User: The target is a four helix bundle protein from an unclassified Wenzhouxiangella.

Target sequence: MRMVRAVYEVTASFPDEERYCLTAQMRRCAISVPSNIAEGAARSGNKEFVRYLIMARGSLMELDTQTWIAKDLGYIAEEVASLQSEFHEILAMLNGLIRNRRVTPAPD

Starting nanobody, numbered sequentially: QVQLQESGGGLVQAGGSLRLSCAASGRTSSIIIMGWFRQAPGKEREFVAAVNMPGGATYNADSVKGRFTISRDNAKNTVSLQMNSLKPEDTAVYYCAALAGVLRSGSVSLYWGQGTQVTVSS

Predicted complex (target, then binder):
Amino acid sequence: MRMVRAVYEVTASFPDEERYCLTAQMRRCAISVPSNIAEGAARSGNKEFVRYLIMARGSLMELDTQTWIAKDLGYIAEEVASLQSEFHEILAMLNGLIRNRRVTPAPD
Amino acid sequence: QVQLQESGGGLVQAGGSLRLSCAASGRTSSIIIMGWFRQAPGKEREFVAAVNMPGGATYNADSVKGRFTISRDNAKNTVSLQMNSLKPEDTAVYYCAALAGVLRSGSVSLYWGQGTQVTVSS
């Protein structure tokens, strides 16, 4: 599933008064995840890559909270489970790299 | 879109070895991270190992450090997981995963293989 597309589709039904608030914030966070991962991948250092993964994780955790807020406000219902499942799968990959950031040489 | 195909699973006695392989096809130039997760019955899917495909840096969960080695072949868009000194606790379905970046599609996507069973008998 393309996470950014899913966030845009879900937020398209939010009330107009959220256009510059929750809708904009969720869409900005959703875009930041792939942007930080791509930026980190373009860097030459492993430490720098992990720094960008930490930023992507922060944006993704913020988006997860905003999705919960949208549910609490009544803007979404069933979509929450699908969205958060995708967020948590990406989080598991990011956390795997961040938590294990020491480079392990291949055995000869 | 990216497709992942695992191979190499099976039944092995404790202390033995297996080598898993995962071949990526489709828009493979967008892949940034490839790796392995596993899920034992009744447990959550857990991180095992991953590699940064452009830079080649590898990452291993503490539970498998010193026993499992992930490697990549960028020419074939393949990652392998060499699993040595296998224990019954390593019994799980092993899933290949690929995190594809935004550069061409404007999105991030996580792709999963179908999984391959690894069973370690005592």

Reply: All structures and binding effects here come from computed models of the complex, not from measurement.

User: Round 1 is p.Pro54Ser in the binder's CDR2, where proline grazes target Ala41. What happens?

Reply: Predicted affinity falls, and the starting design remains the running best. The variant finds no reliable binding pose. So faint a contact hardly explains this, but proline's rigid ring may help shape the loop.

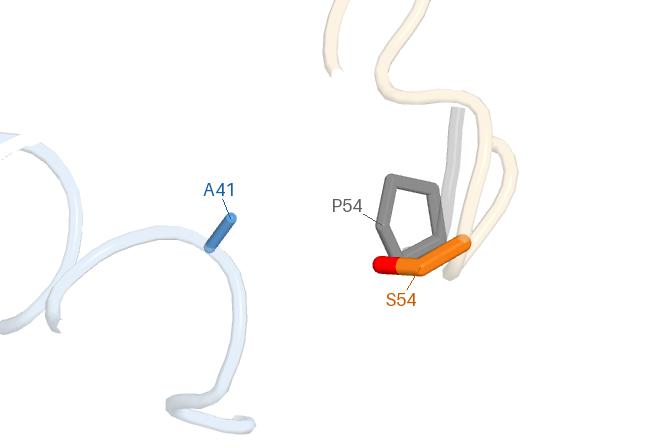
The p.Pro54Ser edit near target Ala41, with the old side chain gray, the new one orange and target residues blue. Each close-up shows one of several predicted models, with close polar atoms joined by dashes; some don't hold up in repeat predictions, and the text doesn't count them.

User: What about p.Leu110Ile in CDR3? The leucine rests against target Glu89 and Ile90.

Reply: A large predicted gain makes this the running best. Isoleucine keeps those contacts and adds target Met93. It branches closer to the backbone, which probably fits this helix surface better while staying hydrophobic.

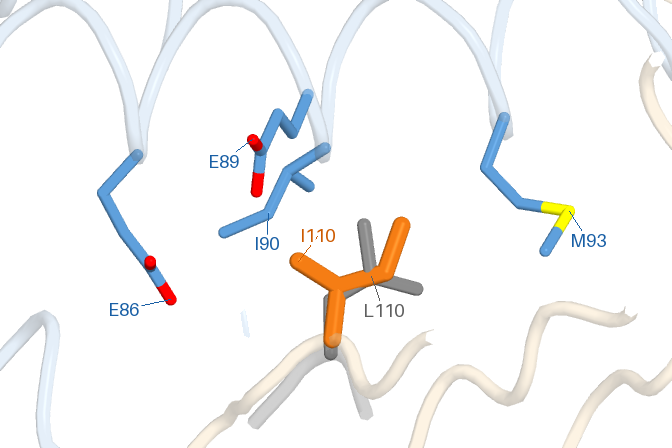
The p.Leu110Ile edit with target Glu86, Glu89, Ile90 and Met93.

User: Round 3 is p.Ile33Met/p.Leu103Trp/p.Ser107Trp/p.Ile110Asn. On the target, Ile33 meets Phe49, Met93 and Leu97; Leu103 meets Ala38; Ser107 skims Arg2, Val4 and Pro34; and Ile110 covers Glu89, Ile90 and Met93.

Reply: The set is predicted to be severely damaging and is dropped. No dependable pose emerges. Polar asparagine may suit the greasy patch poorly, or the tryptophans may crowd the interface, but their effects cannot be separated.

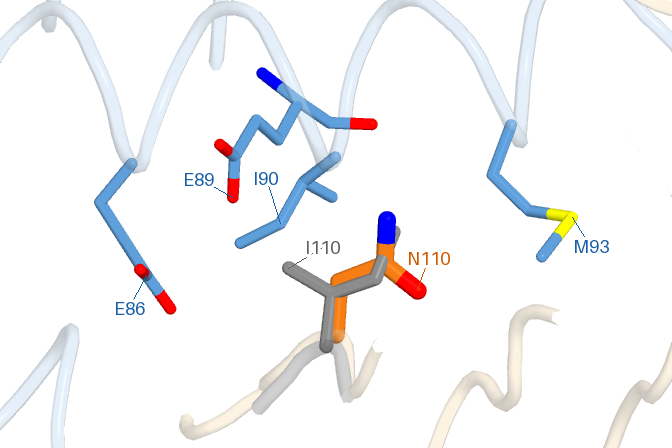
The p.Ile110Asn edit overlaid on the earlier design's pose, with target Glu89, Ile90 and Met93.

User: How does p.Ile33Val/p.Asn52Arg/p.Ala57Asp/p.Gly106Pro fare? Ile33 in CDR1 touches target Phe49, Met93 and Leu97. Asn52 also meets Phe49, Ala57 meets target Asn46, and Gly106 brushes target Val4 and Pro34.

Reply: It is expected to enhance affinity, and all four edits enter the running best. Arg52 stays against Phe49 and hydrogen-bonds to the target backbone at Gly40, Ala41, Arg43 and Gly45. Val33 gives up Met93, while Asp57 and Pro106 keep their predecessors' contacts. Binder Gly56 and Thr58 also bond to the target's tail. Arginine donating to carbonyls at a helix end is a plausible cause, though this round does not isolate it.

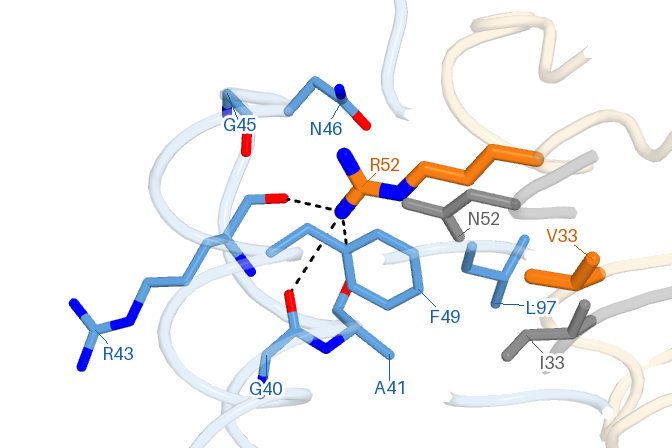
The p.Asn52Arg/p.Ile33Val edits with target Gly40, Ala41, Arg43, Gly45, Phe49 and Leu97.

User: Round 5 is p.Gly56Thr/p.Val102Asn/p.Leu103Phe/p.Ser105Gly. Gly56 forms a backbone hydrogen bond with target Ala106, Val102 and Leu103 touch target Ala38, the former only lightly, and Ser105 grazes target Met1.

Reply: Predicted affinity hardly moves, so the running best stands. Thr56 skims target Thr104, Asn102 skims target Arg2, and Phe103 and Gly105 make no lasting contact. These positions seem peripheral.

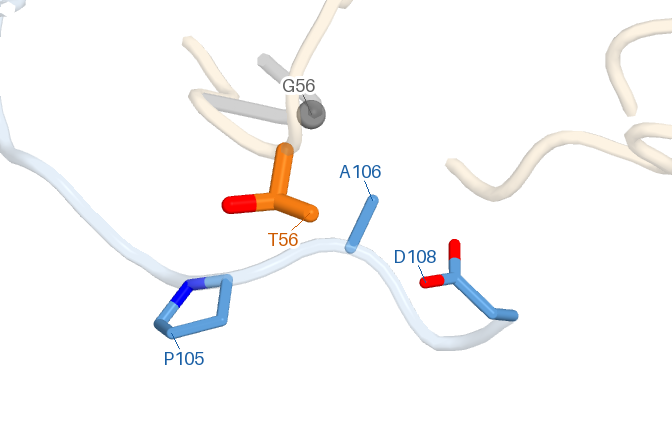
The p.Gly56Thr edit with target Pro105, Ala106 and Asp108.

User: And p.Arg52Leu alone? The arginine bonds to the target backbone at Gly40, Ala41, Arg43 and Gly45 and leans on Phe49.

Reply: This is predicted to impair binding and is not kept. Leucine still reaches Phe49, but its side chain cannot form hydrogen bonds, and binder Ile32 and Val33 lose their Phe49 contacts. Hydrophobic packing alone appears insufficient here.

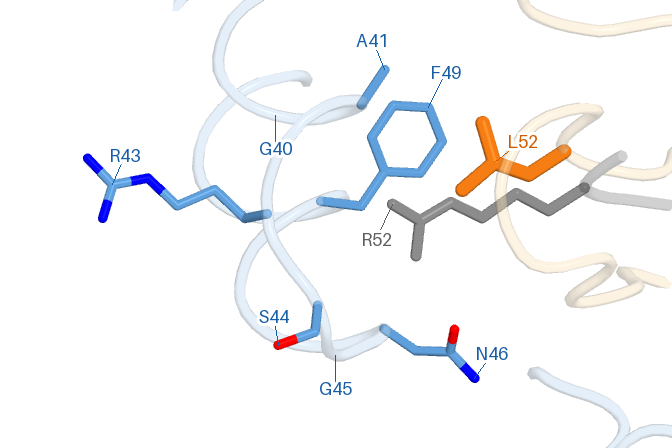
The p.Arg52Leu edit with target Gly40, Ala41, Arg43, Gly45 and Phe49.

User: Round 7 is p.Arg52Gln/p.Leu103Met/p.Ser107Tyr/p.Tyr111Asp. Arg52 has those same partners, Leu103 meets target Ala38, Ser107 meets target Met1, and Tyr111 has no consistent partner.

Reply: The result is a predicted loss, leaving the running best unchanged. Gln52 touches Phe49 without the backbone bonds. Met103 adds target Ala42, Tyr107 stays on Met1, and Asp111 grazes target Arg2. Shorter, neutral glutamine may be a poor substitute for arginine, though the other edits could contribute.

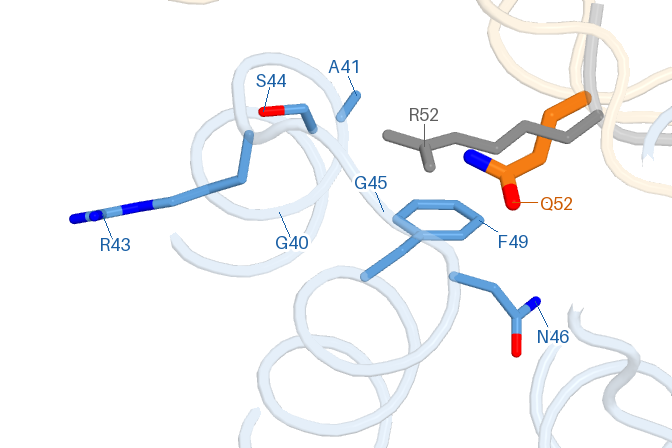
The p.Arg52Gln edit with target Gly40, Ala41, Arg43, Gly45 and Phe49.

User: What does p.Tyr59Phe do in CDR2? The tyrosine hydrogen-bonds to target Asn46 and lies against Leu97, Asn100 and Arg101.

Reply: It is predicted to be tolerated, but is not adopted. Phenylalanine loses the hydrogen bond, keeps the packing and adds target Phe49, suggesting the ring matters more than the hydroxyl. Binder Thr58's bonds to target Thr104 also vanish at no evident cost.

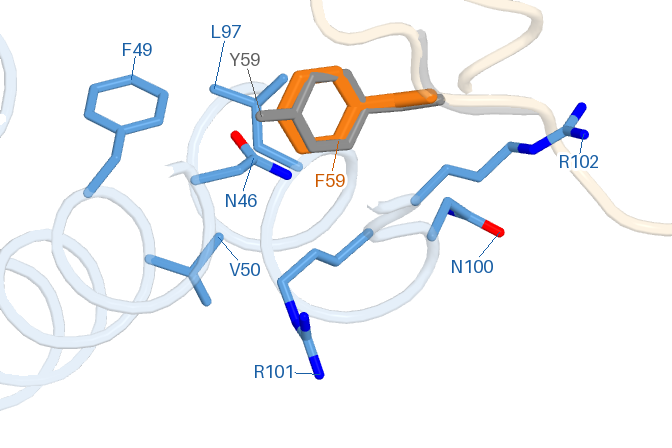
The p.Tyr59Phe edit with target Asn46, Phe49, Leu97, Asn100 and Arg101.

User: Round 9 is p.Thr58Asn/p.Leu99Ile/p.Pro106Ile/p.Val108Leu. On the target, Thr58 bonds to Thr104 and touches Ala106, Leu99 meets Met93, Pro106 brushes Val4 and Pro34, and Val108 meets Pro34 and Ile37.

Reply: The combination is expected to reduce affinity and is set aside. Ile99 keeps Met93, Ile106 contacts target Val4 and Ile31, and Leu108 adds target Ile90. However, Asn58 only grazes target Arg102, and binder Ile110 loses Met93. New hydrophobic contacts may come at the expense of the existing fit, with no single edit clearly responsible.

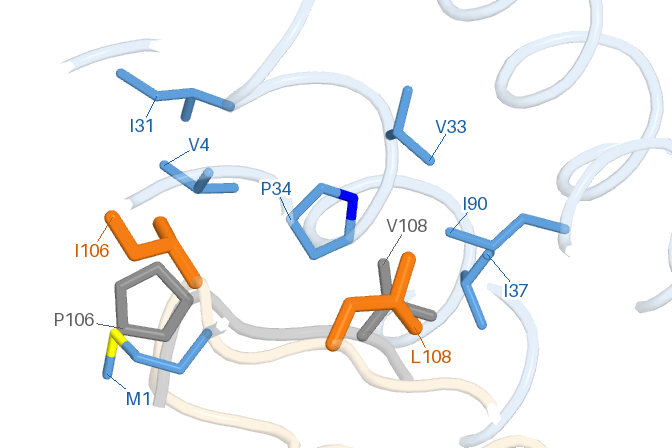
The p.Val108Leu/p.Pro106Ile edits with target Val4, Ile31, Pro34, Ile37 and Ile90.

User: How about p.Ala50Met/p.Tyr59Val/p.Ser109Tyr/p.Tyr111Trp? Ala50 skims target Leu97, Tyr59 engages target Asn46, Leu97, Asn100 and Arg101, Ser109 skims target Met1, and Tyr111 has no regular contact.

Reply: Predicted affinity falls sharply, and the edits are discarded. The model cannot place this variant with confidence. Losing the ring at binder position 59 is one possible cause, as is added bulk at 50 or 109.

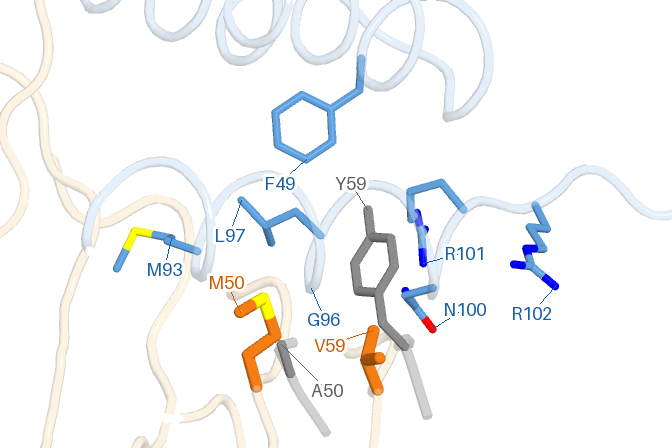
The p.Tyr59Val/p.Ala50Met edits with target Phe49, Met93, Leu97, Asn100 and Arg101.

User: Round 11 is p.Tyr59Arg, replacing the tyrosine that bonds to target Asn46 and covers Leu97, Asn100 and Arg101.

Reply: A predicted loss follows, so tyrosine stays. Arginine keeps the packing partners, but the bonds to Asn46 and the target's tail disappear. Phenylalanine also lacks the Asn46 and Thr104 bonds, so the likelier problem is a flexible, positive side chain replacing a ring beside target Arg101.

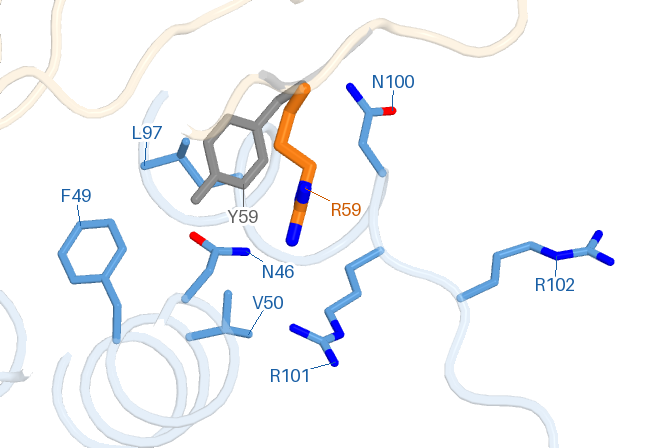
The p.Tyr59Arg edit with target Asn46, Leu97, Asn100 and Arg101.

User: And p.Tyr59Asp, at that same site against target Asn46, Leu97, Asn100 and Arg101?

Reply: It is predicted to impair binding greatly and is rejected. No credible pose remains. Although its charge complements Arg101, aspartate is probably too short and polar to cover Leu97.

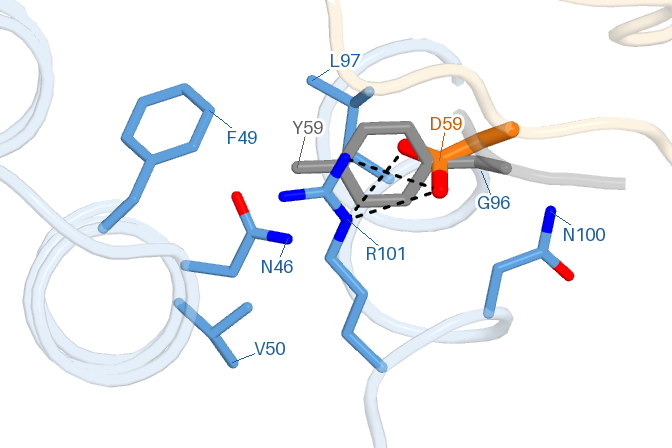
The p.Tyr59Asp edit with target Asn46, Leu97, Asn100 and Arg101.

User: Round 13 is p.Tyr59Phe/p.Ala98Ile/p.Val102Asn/p.Tyr111Lys. Tyr59 has the contacts just described, Ala98 grazes target Met93, Val102 grazes target Ala38, and Tyr111 holds no steady partner.

Reply: Predicted affinity is essentially level, and the running best is retained. Phe59 again meets target Phe49, Leu97, Asn100 and Arg101. Ile98 and Asn102 keep only the faint contacts, and Lys111 stays unengaged, which may explain the tolerance.

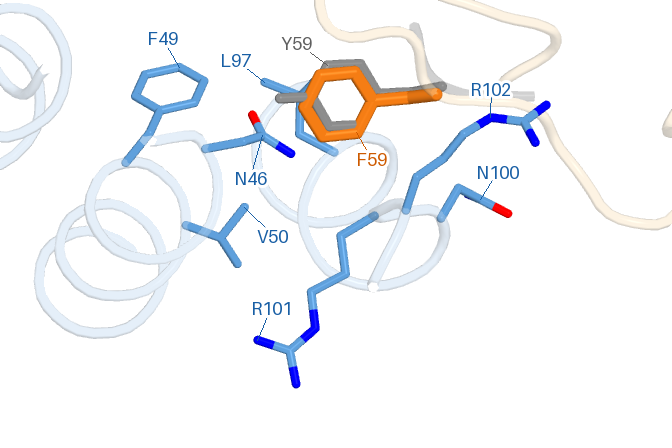
The p.Tyr59Phe edit with target Phe49, Leu97, Asn100 and Arg101.

User: What of p.Val108Tyr in CDR3, where valine sits against target Pro34 and Ile37?

Reply: This is predicted to be advantageous and becomes the running best. Tyrosine keeps both partners and extends to target Ala38, which binder Leu103 releases. Binder Ser107 now hydrogen-bonds to the target backbone at Val4, and Ser109 to target Glu86. The ring probably covers more of the helix and settles the neighbouring loop.

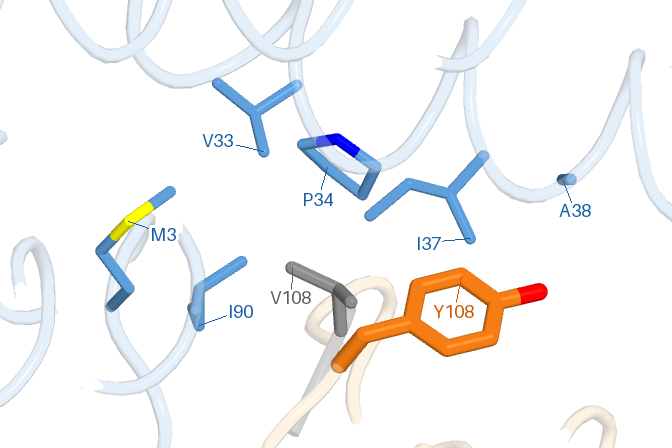
The p.Val108Tyr edit with target Pro34, Ile37 and Ala38.

User: Round 15 is p.Ser109Asn. The serine hydrogen-bonds to target Glu86 and the backbone of Met1.

Reply: The predicted loss is large, so serine remains. Asparagine keeps the Met1 bond but not the one to Glu86. Binder Ser107 also loses its Val4 bond, and Ile110 its contact with target Glu89. A small hydroxyl seems to fit where a longer amide shifts the loop.

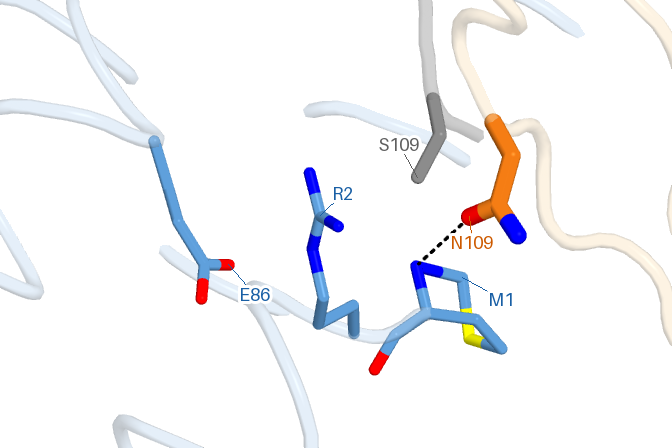
The p.Ser109Asn edit with target Met1, Arg2 and Glu86.

User: How does p.Ile32Phe/p.Ser105Asp/p.Pro106Ser/p.Tyr108Arg compare? On the target, Ile32 meets Ala41, Ser105 brushes Arg2, Pro106 brushes Pro34, and Tyr108 covers Pro34, Ile37 and Ala38.

Reply: It is expected to reduce affinity substantially and is not carried forward. Phe32 adds target Ile37 and Phe49, Asp105 makes no stable contact, and Ser106 skims target Met1. Arg108 leaves the hydrophobic patch and lies beside target Arg2. Lost packing and charge repulsion there are plausible causes, though not isolated.

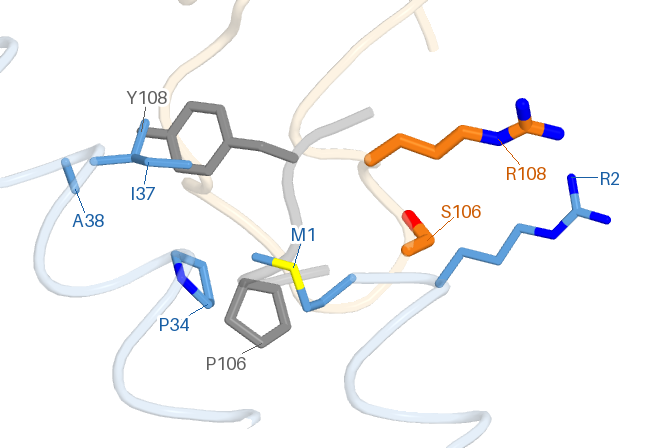
The p.Tyr108Arg/p.Pro106Ser edits with target Met1, Arg2, Pro34, Ile37 and Ala38.

User: Round 17 is p.Gly56Gln in CDR2. In the running best, this glycine has no persistent target contact.

Reply: The edit is predicted to be neutral and is left out. Glutamine finds no partner either, so the position probably contributes little.

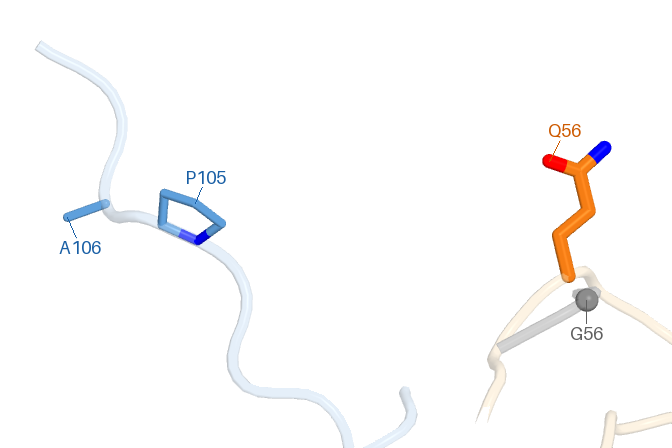
The p.Gly56Gln edit with target Pro105 and Ala106.

User: And p.Arg52Glu? Here the arginine bonds to the target backbone at Gly40 and Arg43 and rests on Phe49.

Reply: Predicted affinity falls steeply, and arginine stays. The variant has no trustworthy pose. Glutamate's carboxylate cannot donate hydrogen bonds and would likely be repelled by backbone carbonyls.

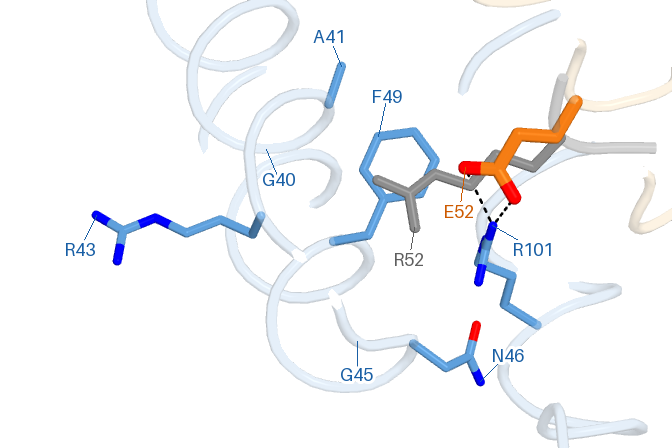
The p.Arg52Glu edit with target Gly40, Ala41, Arg43, Gly45 and Phe49.

User: Which design is best overall, and what does this target want?

Reply: The round 14 design, carrying p.Ile33Val/p.Asn52Arg/p.Ala57Asp/p.Gly106Pro/p.Val108Tyr/p.Leu110Ile, has a confidently modelled interface and far higher predicted affinity than the start.

Final sequence: QVQLQESGGGLVQAGGSLRLSCAASGRTSSIIVMGWFRQAPGKEREFVAAVRMPGGDTYNADSVKGRFTISRDNAKNTVSLQMNSLKPEDTAVYYCAALAGVLRSPSYSIYWGQGTQVTVSS

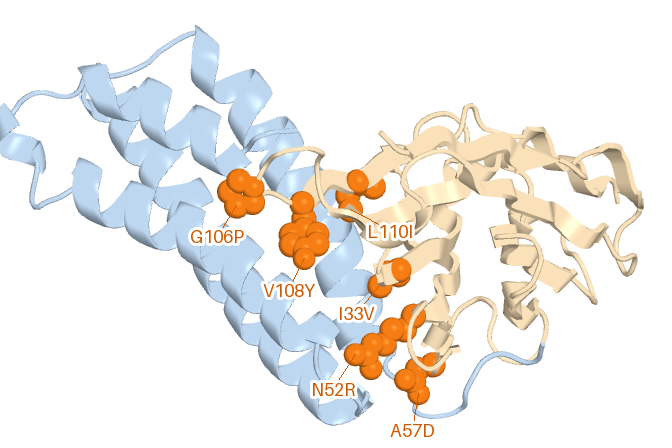
The final complex, with the target pale blue, the binder pale orange and side chains that differ from the start as orange spheres.

The predictions favor well-fitted hydrophobic side chains on the target's helices: isoleucine at binder position 110 against Ile90 and Met93, tyrosine at 108 over Pro34, Ile37 and Ala38, and an aromatic ring at 59 against Leu97. Binder Val33 and framework Phe37, Phe47 and Trp112 complete the surface, though none is tested alone.

For polar contacts, they favor arginine at binder position 52, bonding to the target backbone around Gly40 and Arg43, and serine at 109, bonding to target Glu86. Binder positions 56 and 102 appear permissive. The predictions argue against serine in place of Pro54, leucine or glutamate at 52, a charged residue at 59, asparagine at 109 and, less certainly, a positive charge at 108 near target Arg2.